A minibinder against a glutathione-dependent peroxiredoxin

The surface covered by the binder in this study was made mostly of loops, bordered by parts of helices and strands, and it mixed charged side chains with small nonpolar ones. It belonged to a glutathione-dependent peroxiredoxin from Halothiobacillaceae.

Target sequence: MIQVQDRLPEATLHCRGPQGLDGCSIGELTADQRIVLFAVPGAFTPTCSDKHVPGFLALNEEIRARGIDEIVCVSVNDPFVMKFWAEHLGVGGAIRFLSDGNGMFTRSIGMERDMSGGAMGMRSKRYAMIVSDGQVEWLGVDESGLQNASAESVLAALS

Starting binder, a helical minibinder of 93 residues: SAVARKMALLNKINYAFFKYAYEKALSEPQKEAFKALKKLKRHIREGEKFSKEEIEEKERDFRSKARDLLRDSANNKHPHMIELKRLVRQFLQ

Structure prediction before any mutation:
């Protein structure tokens, strides 16, 4: 599993952009900036939709004021699902929604979660990290519920 | 402090860029200004790793690219571009 001080491995995340399918490499995402990257087990699911993303929307300006350049949500869902979920939540440009649809980034950092019991297949754990120029500065992981990966925990780590 | 106020304005510029880029593909002058902004913000944030001259050079580079953006986007009426241009003009004063 990825740890604080590790460099993120190279991978490509995806979204539906103005010109169709866009790729964003971890290098492009993290170069010369300090970001929050948080992951949810699945788009449209209750905790993710009702608490996790709304928390980052509510604290968005405070987190950015602490020196965060972008806030990114990742899920093991396809880019179409991620696009419509972002629209459903009304995030606009406040949070960048990126797809790890093939699970490759999630697997490469050791954050896989088997959710076959809920008919969701292989997904990710719920986590949040602060990443500076590709290096993990801070990491919060939730094996269940929403505590360590919350926007409140991220803001506390930035204070 | 003056450094904190400068960084706060640069953070606002960065967010306006991000909001615009969410809806529109960036032009080359817009991309170049955005890259220069990220480098400047990093140099200020990690100032202990860089000389005063290196930081000043990044600021000169961003100022140059920001003027190019204003020329390139002079007639761009997108609400987030209008906001971005206003913030950039504020920084350039």
């Amino acid at each position: 599993m990825i740890q604080v001080q590790d460099r993120l491995p190279e991978a490509t995340l995806h979204c539906r952009g103005p010109q169709g399918l866009d790729g964003c490499s971890i290098g492009e995402l993290t170069a010369d900036q300090r970001i929050v990257l948080f992951a949810v087990p699945g788009a449209f699911t209750p905790t993710c939709s009702d608490k996790h993303v709304p928390g980052f929307l509510a604290l968005n300006e405070e987190i950015r004021a602490r020196g965060i350049d972008e806030i990114v949500c990742v899920s093991v869902n396809d880019p179409f699902v991620m696009k419509f979920w972002a629209e459903h939540l009304g995030v606009g440009g406040a949070i960048r929604f990126l797809s790890d649809g093939n699970g490759m980034f999630t697997r490469s950092i050791g954050m896989e979660r088997d959710m076959s019991g809920g008919a969701m297949g292989m997904r990710s754990k719920r986590y949040a990290m602060i990443v500076s120029d590709g290096q993990v500065e801070w990491l919060g992981v939730d094996e269940s519920g929403l505590q360590n990966a919350s926007a409140e925990s991220v803001l506390a780590a930035l204070s | 402090s003056a450094v904190a106020r400068k960084m706060a304005l640069l953070n606002k510029i960065n967010y306006a860029f991000f909001k615009y880029a969410y809806e529109k593909a960036l032009s080359e002058p817009q991309k170049e200004a955005f890259k220069a902004l990220k480098k400047l913000k990093r140099h200020i944030r990690e100032g202990e790793k860089f000389s005063k001259e290196e930081i000043e050079e990044k600021e000169r580079d961003f100022r140059s690219k920001a003027r190019d953006l204003l020329r390139d986007s002079a007639n761009n009426k997108h609400p987030h571009m209008i906001e971005l241009k206003r913030l950039v003009r504020q920084f350039l004063q």

All structures and outcomes described here were computed, and none was measured by experiment. Each candidate was made by one or more swaps in the working design, the best binder up to that point, and was compared with it. Swaps always refer to binder residues.

1. The swap F18Q, in helix 1, was predicted to boost binding greatly. The starting design could not be placed on the target with confidence. In the candidate, Q18 formed hydrogen bonds to target R64 and the backbone of target D69, and rested against target E70. An amide can both donate and accept hydrogen bonds, as a phenyl ring cannot, which probably helped fix the helix at this polar site. The candidate became the working design.

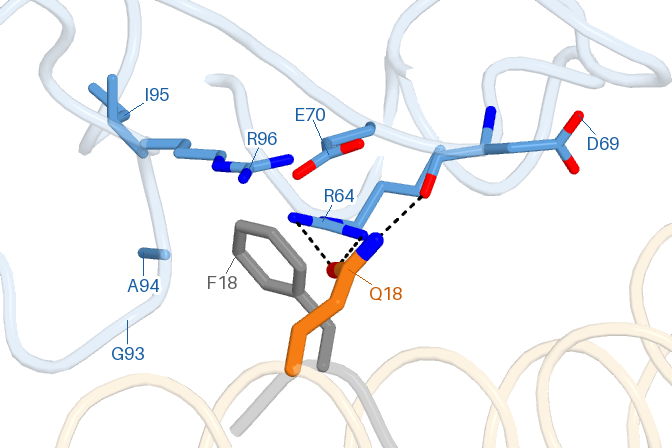
The F18Q swap, with the old side chain in gray, the new one in orange, and target residues including R64, D69 and E70 in blue. Here and below, any dashes link polar atoms that lie close in one sampled model; the text counts only contacts that most of the models share.

2. With K41Q in helix 2, predicted affinity decreased sharply. K41 had formed a salt bridge with target D69, and the candidate no longer had a reliable binding geometry. Glutamine is polar but neutral, so the positive charge facing this aspartate appeared to be important. K41 was kept.

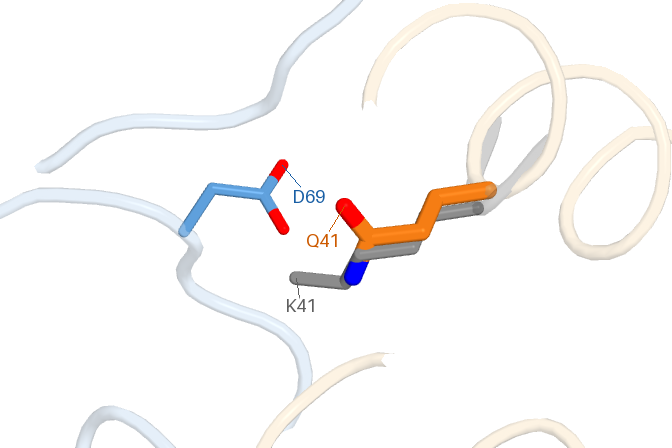
The K41Q swap beside target D69.

3. A candidate combining A25E, in a loop, with R42H, in helix 2, was expected to be a weaker binder. A25 had only grazed target P18 and Q19, whereas E25 lay against Q19 and hydrogen-bonded to it. R42 had formed salt bridges with target D32 and D133; the shorter, mostly neutral histidine touched these aspartates without pairing with their charges. That loss plausibly outweighed the new loop contact, although the swaps were not tested apart. Neither was adopted.

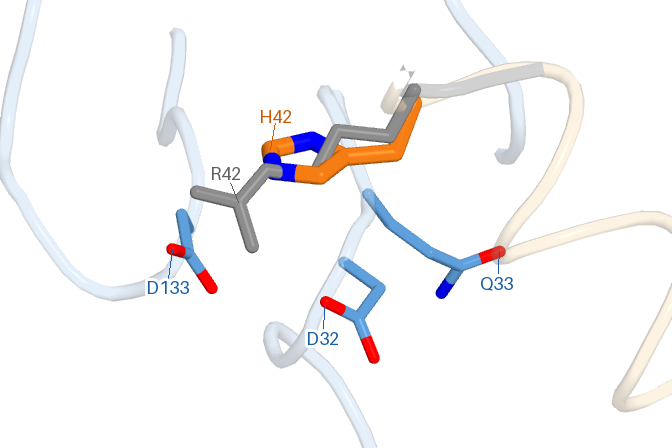
The R42H swap with target D32, Q33 and D133.

4. Y22F in helix 1 and R45K in helix 2 were together predicted to diminish binding. F22 covered the target loop of V91, G92 and G93, as the tyrosine had. K45 preserved the salt bridge to target D69 and added a hydrogen bond to the backbone of target G67, but gave up the arginine's packing against target R34. The cost could have come from that lost packing or from the missing tyrosine hydroxyl. The working design stood.

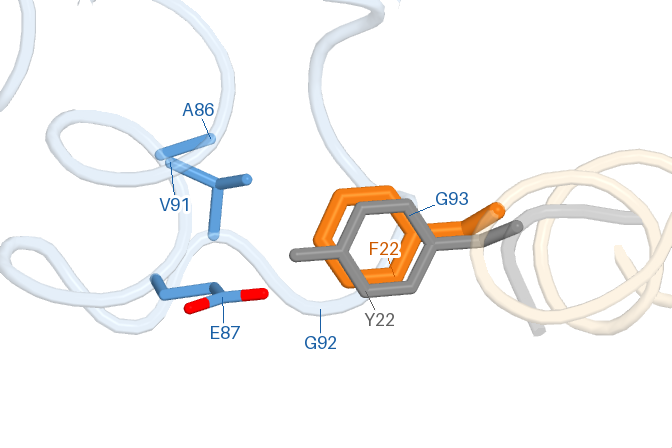
The Y22F swap with target A86, E87, V91, G92 and G93.

5. When K39Y and R45H were introduced into helix 2, predicted affinity decreased greatly. K39 had formed a salt bridge with target D32, while R45 had paired with target D69 and leaned on target R34. After the swaps, the binder's position on the target became uncertain. Removing positive charge opposite these aspartates was a likely cause, though the share of each swap was unknown. Both were discarded.

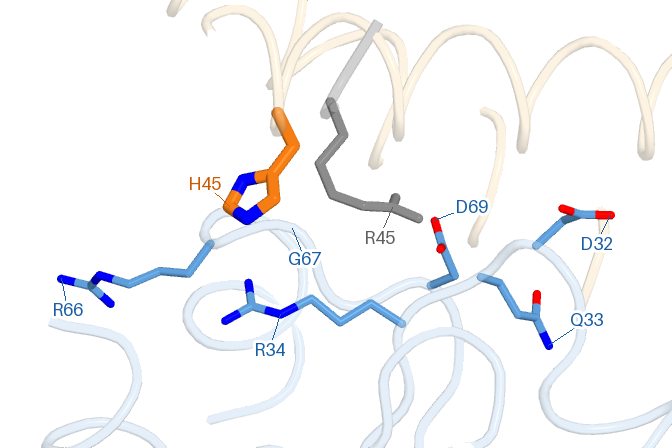
The R45H swap with nearby target residues, including R34, G67 and D69.

6. K19L, in helix 1, left predicted affinity about the same. The lysine had just brushed target G92, and the leucine settled against target G93. Elsewhere, binder Q18 lost its hydrogen bond to target R64, so a gain in nonpolar contact may have been offset by a polar loss. The swap was not carried forward.

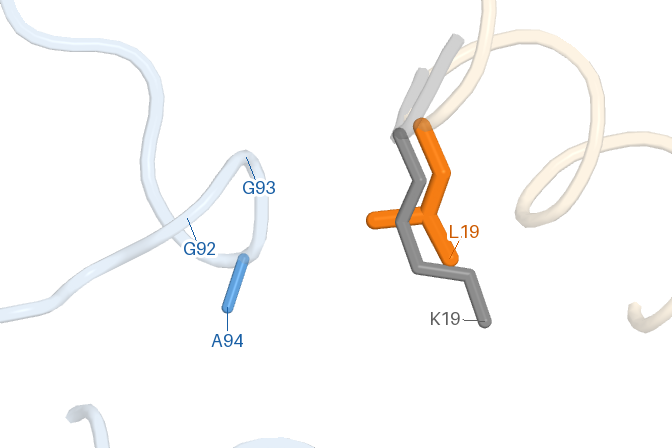
The K19L swap beside target G92, G93 and A94.

7. The candidate carrying R42T in helix 2 was expected to be a weaker binder. Threonine made a hydrogen bond to the backbone of target D32, in place of the arginine's packing on D32 and its salt bridges to target D32 and D133. Since this swap stood alone, it suggested more directly than candidate 3 that the site favored a long, positively charged side chain. R42 stayed.

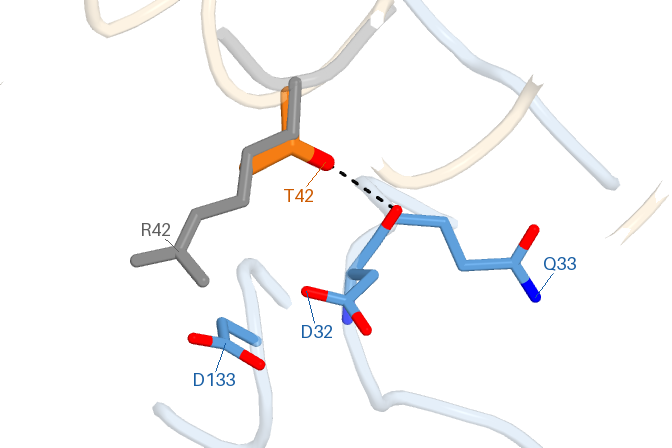
The R42T swap with target D32, Q33 and D133.

8. Predicted affinity decreased with K39H, in helix 2. Histidine still lay against target D32, but a hydrogen bond replaced the lysine's salt bridge. As at position 42, a largely neutral partner seemed to serve the aspartate less well than a charged one. The lysine was retained.

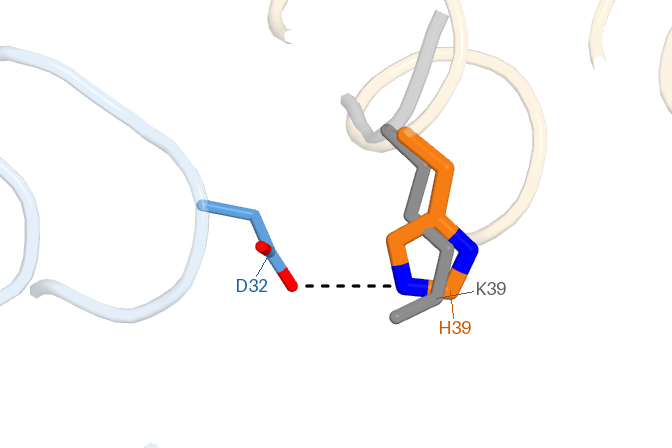
The K39H swap beside target D32.

9. The helix 2 swaps K38Q and K41E were predicted to diminish binding severely. K38 had rested on target Q33 and K41 had paired with target D69; the candidate had no dependable placement. Glutamate at position 41 would bring a negative charge toward D69, and repulsion there would fit the result of candidate 2. K38Q may also have contributed, and neither swap was kept.

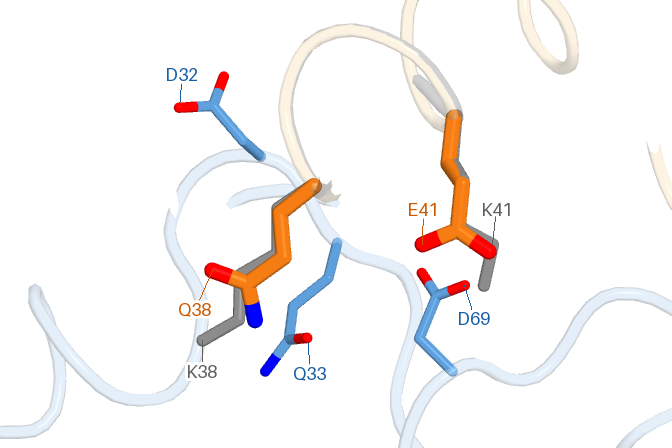
The K38Q and K41E swaps, with the candidate laid onto the earlier design's pose, near target D32, Q33 and D69.

10. With E23G in helix 1 and R45K in helix 2, the candidate was expected to be a much weaker binder. Position 23 made only glancing contact with target P18 before and after. K45 again held target D69 and reached the backbone of target G67 while losing the packing on target R34, and binder Y15 came away from target A94. Glycine tends to destabilize helices, which might explain why the loss exceeded that of candidate 4. The working design was unchanged.

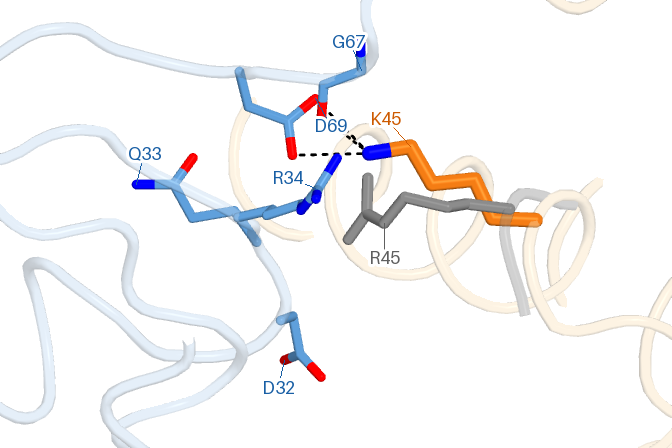
The R45K swap with target residues including R34, G67 and D69.

11. L9I, in helix 1, was predicted to have little effect on binding. Neither leucine nor isoleucine made lasting contact with the target, and the exchange of similar nonpolar side chains was apparently tolerated by the fold. L9 remained.

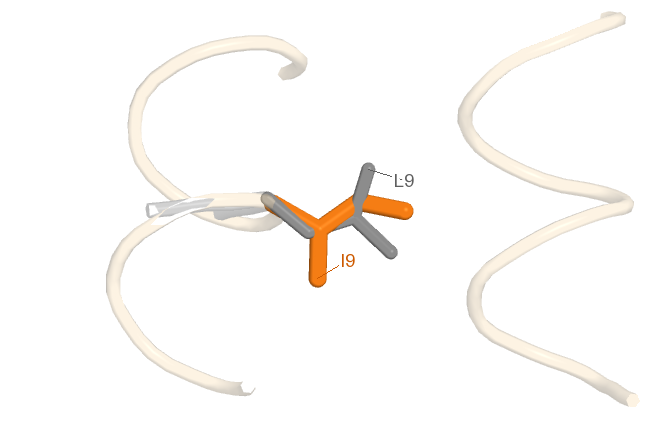
The L9I swap, with no target residue close enough to be drawn.

12. The swap K41R, in helix 2, decreased predicted affinity. Arginine maintained the salt bridge with target D69, so the contact at this position did not explain the result. Elsewhere, binder K19 gained packing on target G93 and binder Y22 lost its packing on target G92. The bulkier guanidinium group may have shifted how the binder sat. Lysine was again kept.

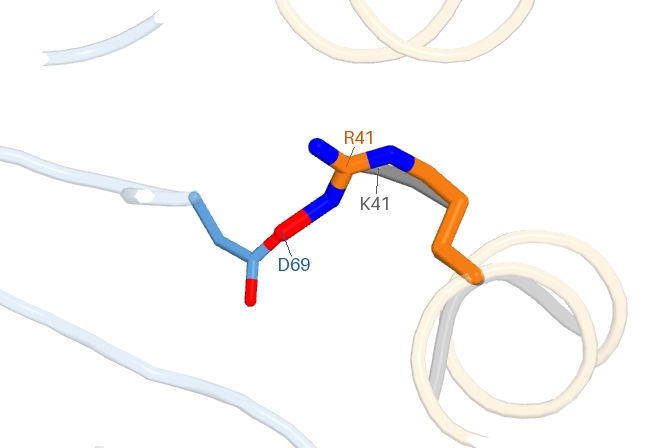
The K41R swap beside target D69.

13. Y15S in helix 1, paired with K24I in the following loop, was predicted to diminish binding greatly. The ring of Y15 had lain against target R64 and A94, whereas serine scarcely reached R64. Position 24 only skimmed target P18 with either side chain. Loss of the aromatic surface was therefore the likelier cause, although it was not isolated. The candidate was set aside.

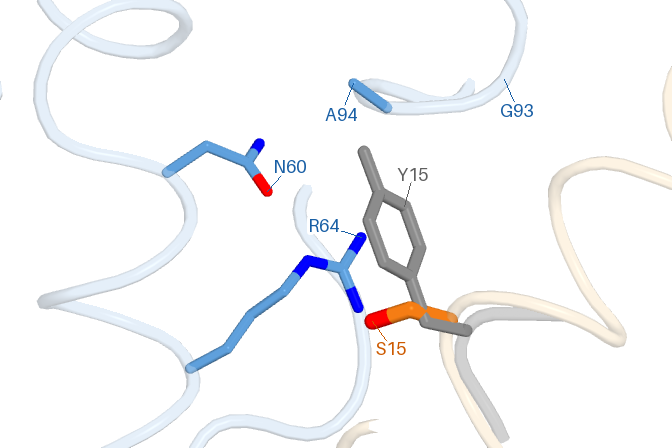
The Y15S swap with target N60, R64, G93 and A94.

14. A candidate with Q18M in helix 1 was expected to be a weaker binder. Methionine kept the contact with target E70 but lacked the hydrogen bonds to target R64 and the D69 backbone. Together with the starting phenylalanine, this suggested that nonpolar bulk could not stand in for the amide. Q18 was retained.

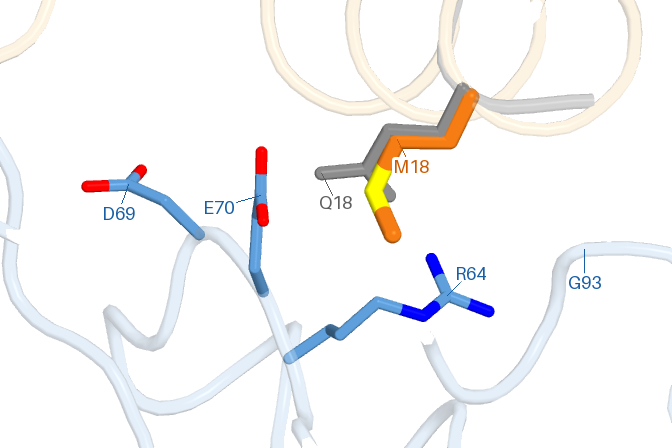
The Q18M swap with target R64, D69, E70 and G93.

15. With Y15F in helix 1 and G47R in helix 2, predicted affinity increased. F15 packed against target R64 and A94 just as tyrosine had, and position 47 had no persistent target contact in either form, so the contacts left the gain unexplained. Removing the hydroxyl may have made the ring easier to bury; arginine may have steadied the helix or added attraction toward the acidic surface. Neither swap could be credited alone, and both passed into the new working design.

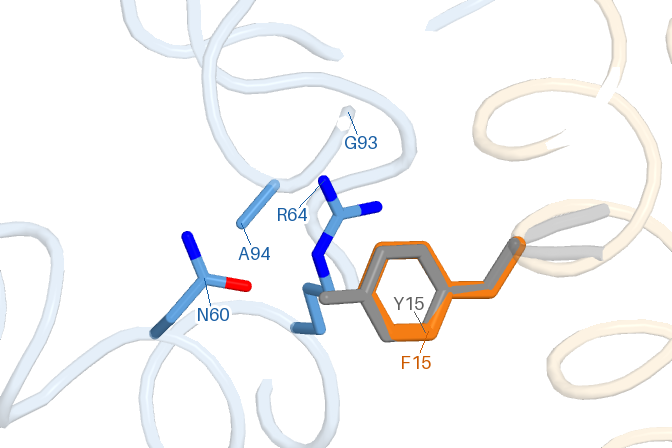
The Y15F swap with target N60, R64, G93 and A94.

16. Combining A25P in the loop with L69A in helix 3 left predicted affinity essentially unchanged. Proline sat against target P18, which alanine had only grazed, and binder R45 gained packing on target R34 relative to the working design. Binder position 69 made no steady contact with the target before or after. The added packing brought no evident net benefit, and the swaps were not adopted.

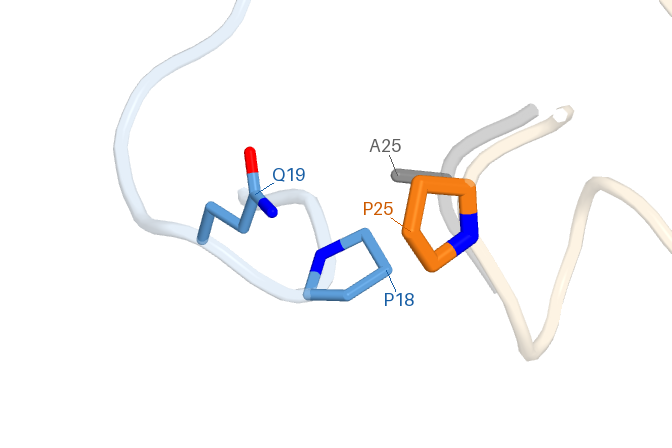
The A25P swap beside target P18 and Q19.

17. E23R in helix 1 and R42A in helix 2 gave a candidate expected to be a far weaker binder. R23 made only marginal contact with target P18, as glutamate had, and with target E87. A42 still touched target D32, but the salt bridges to target D32 and D133 were gone. This agreed with the other losses on replacing R42, although the charge reversal at position 23 could have added to the cost. Neither swap was kept.

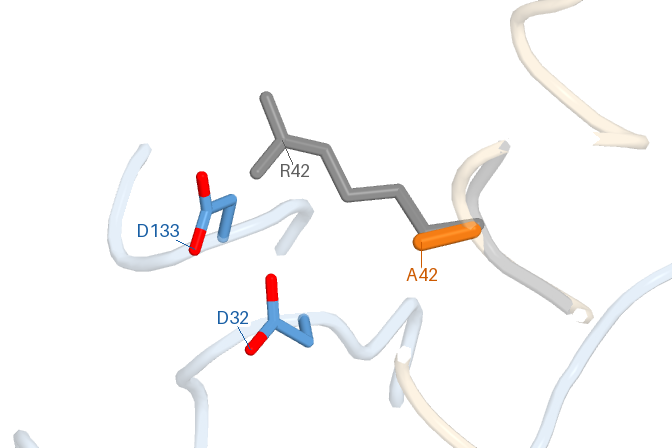
The R42A swap with target D32 and D133.

The best design overall was candidate 15, which differed from the start by Y15F, F18Q and G47R. It was expected to be a far stronger binder than the starting design, and its interface was modelled with confidence.

Final sequence: SAVARKMALLNKINFAFQKYAYEKALSEPQKEAFKALKKLKRHIREREKFSKEEIEEKERDFRSKARDLLRDSANNKHPHMIELKRLVRQFLQ

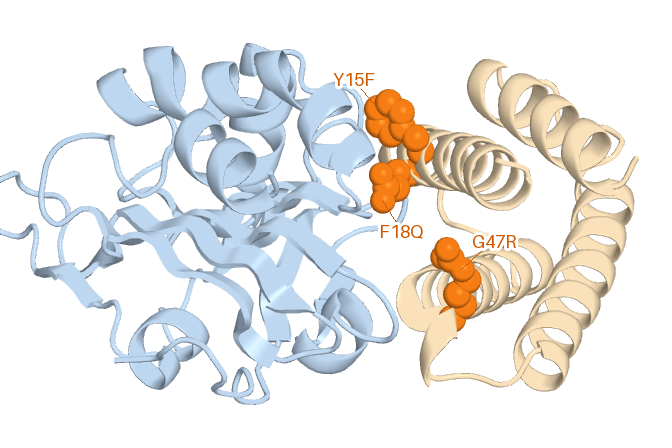
The whole final complex, with the target in pale blue, the binder in pale orange, and the side chains changed by Y15F, F18Q and G47R as orange spheres.

On helix 1, the predictions favored a hydrogen-bonding side chain flanked by aromatic rings. Glutamine at position 18 engaged target R64 and the backbone of target D69, to which binder N14, never varied, also hydrogen-bonded. A ring at position 15 covered target R64 and A94, with phenylalanine present in the best design, and Y22 lay across target V91, G92 and G93.

On helix 2, they favored positive side chains facing the target's aspartates: lysine at 39 for D32, arginine at 42 for D32 and D133, and lysine at 41 and arginine at 45 for D69. Binder K38 rested alongside on target Q33. Charge alone did not appear sufficient, since arginine at 41 lowered predicted affinity, as did both candidates that included lysine at 45.

The predictions argued against neutralizing or reversing these charges and against a nonpolar residue at 18. With less certainty, because the swaps came in pairs, they also disfavored a small side chain at 15 and glycine at 23. Extra packing at positions 19 and 25 came with no predicted gain.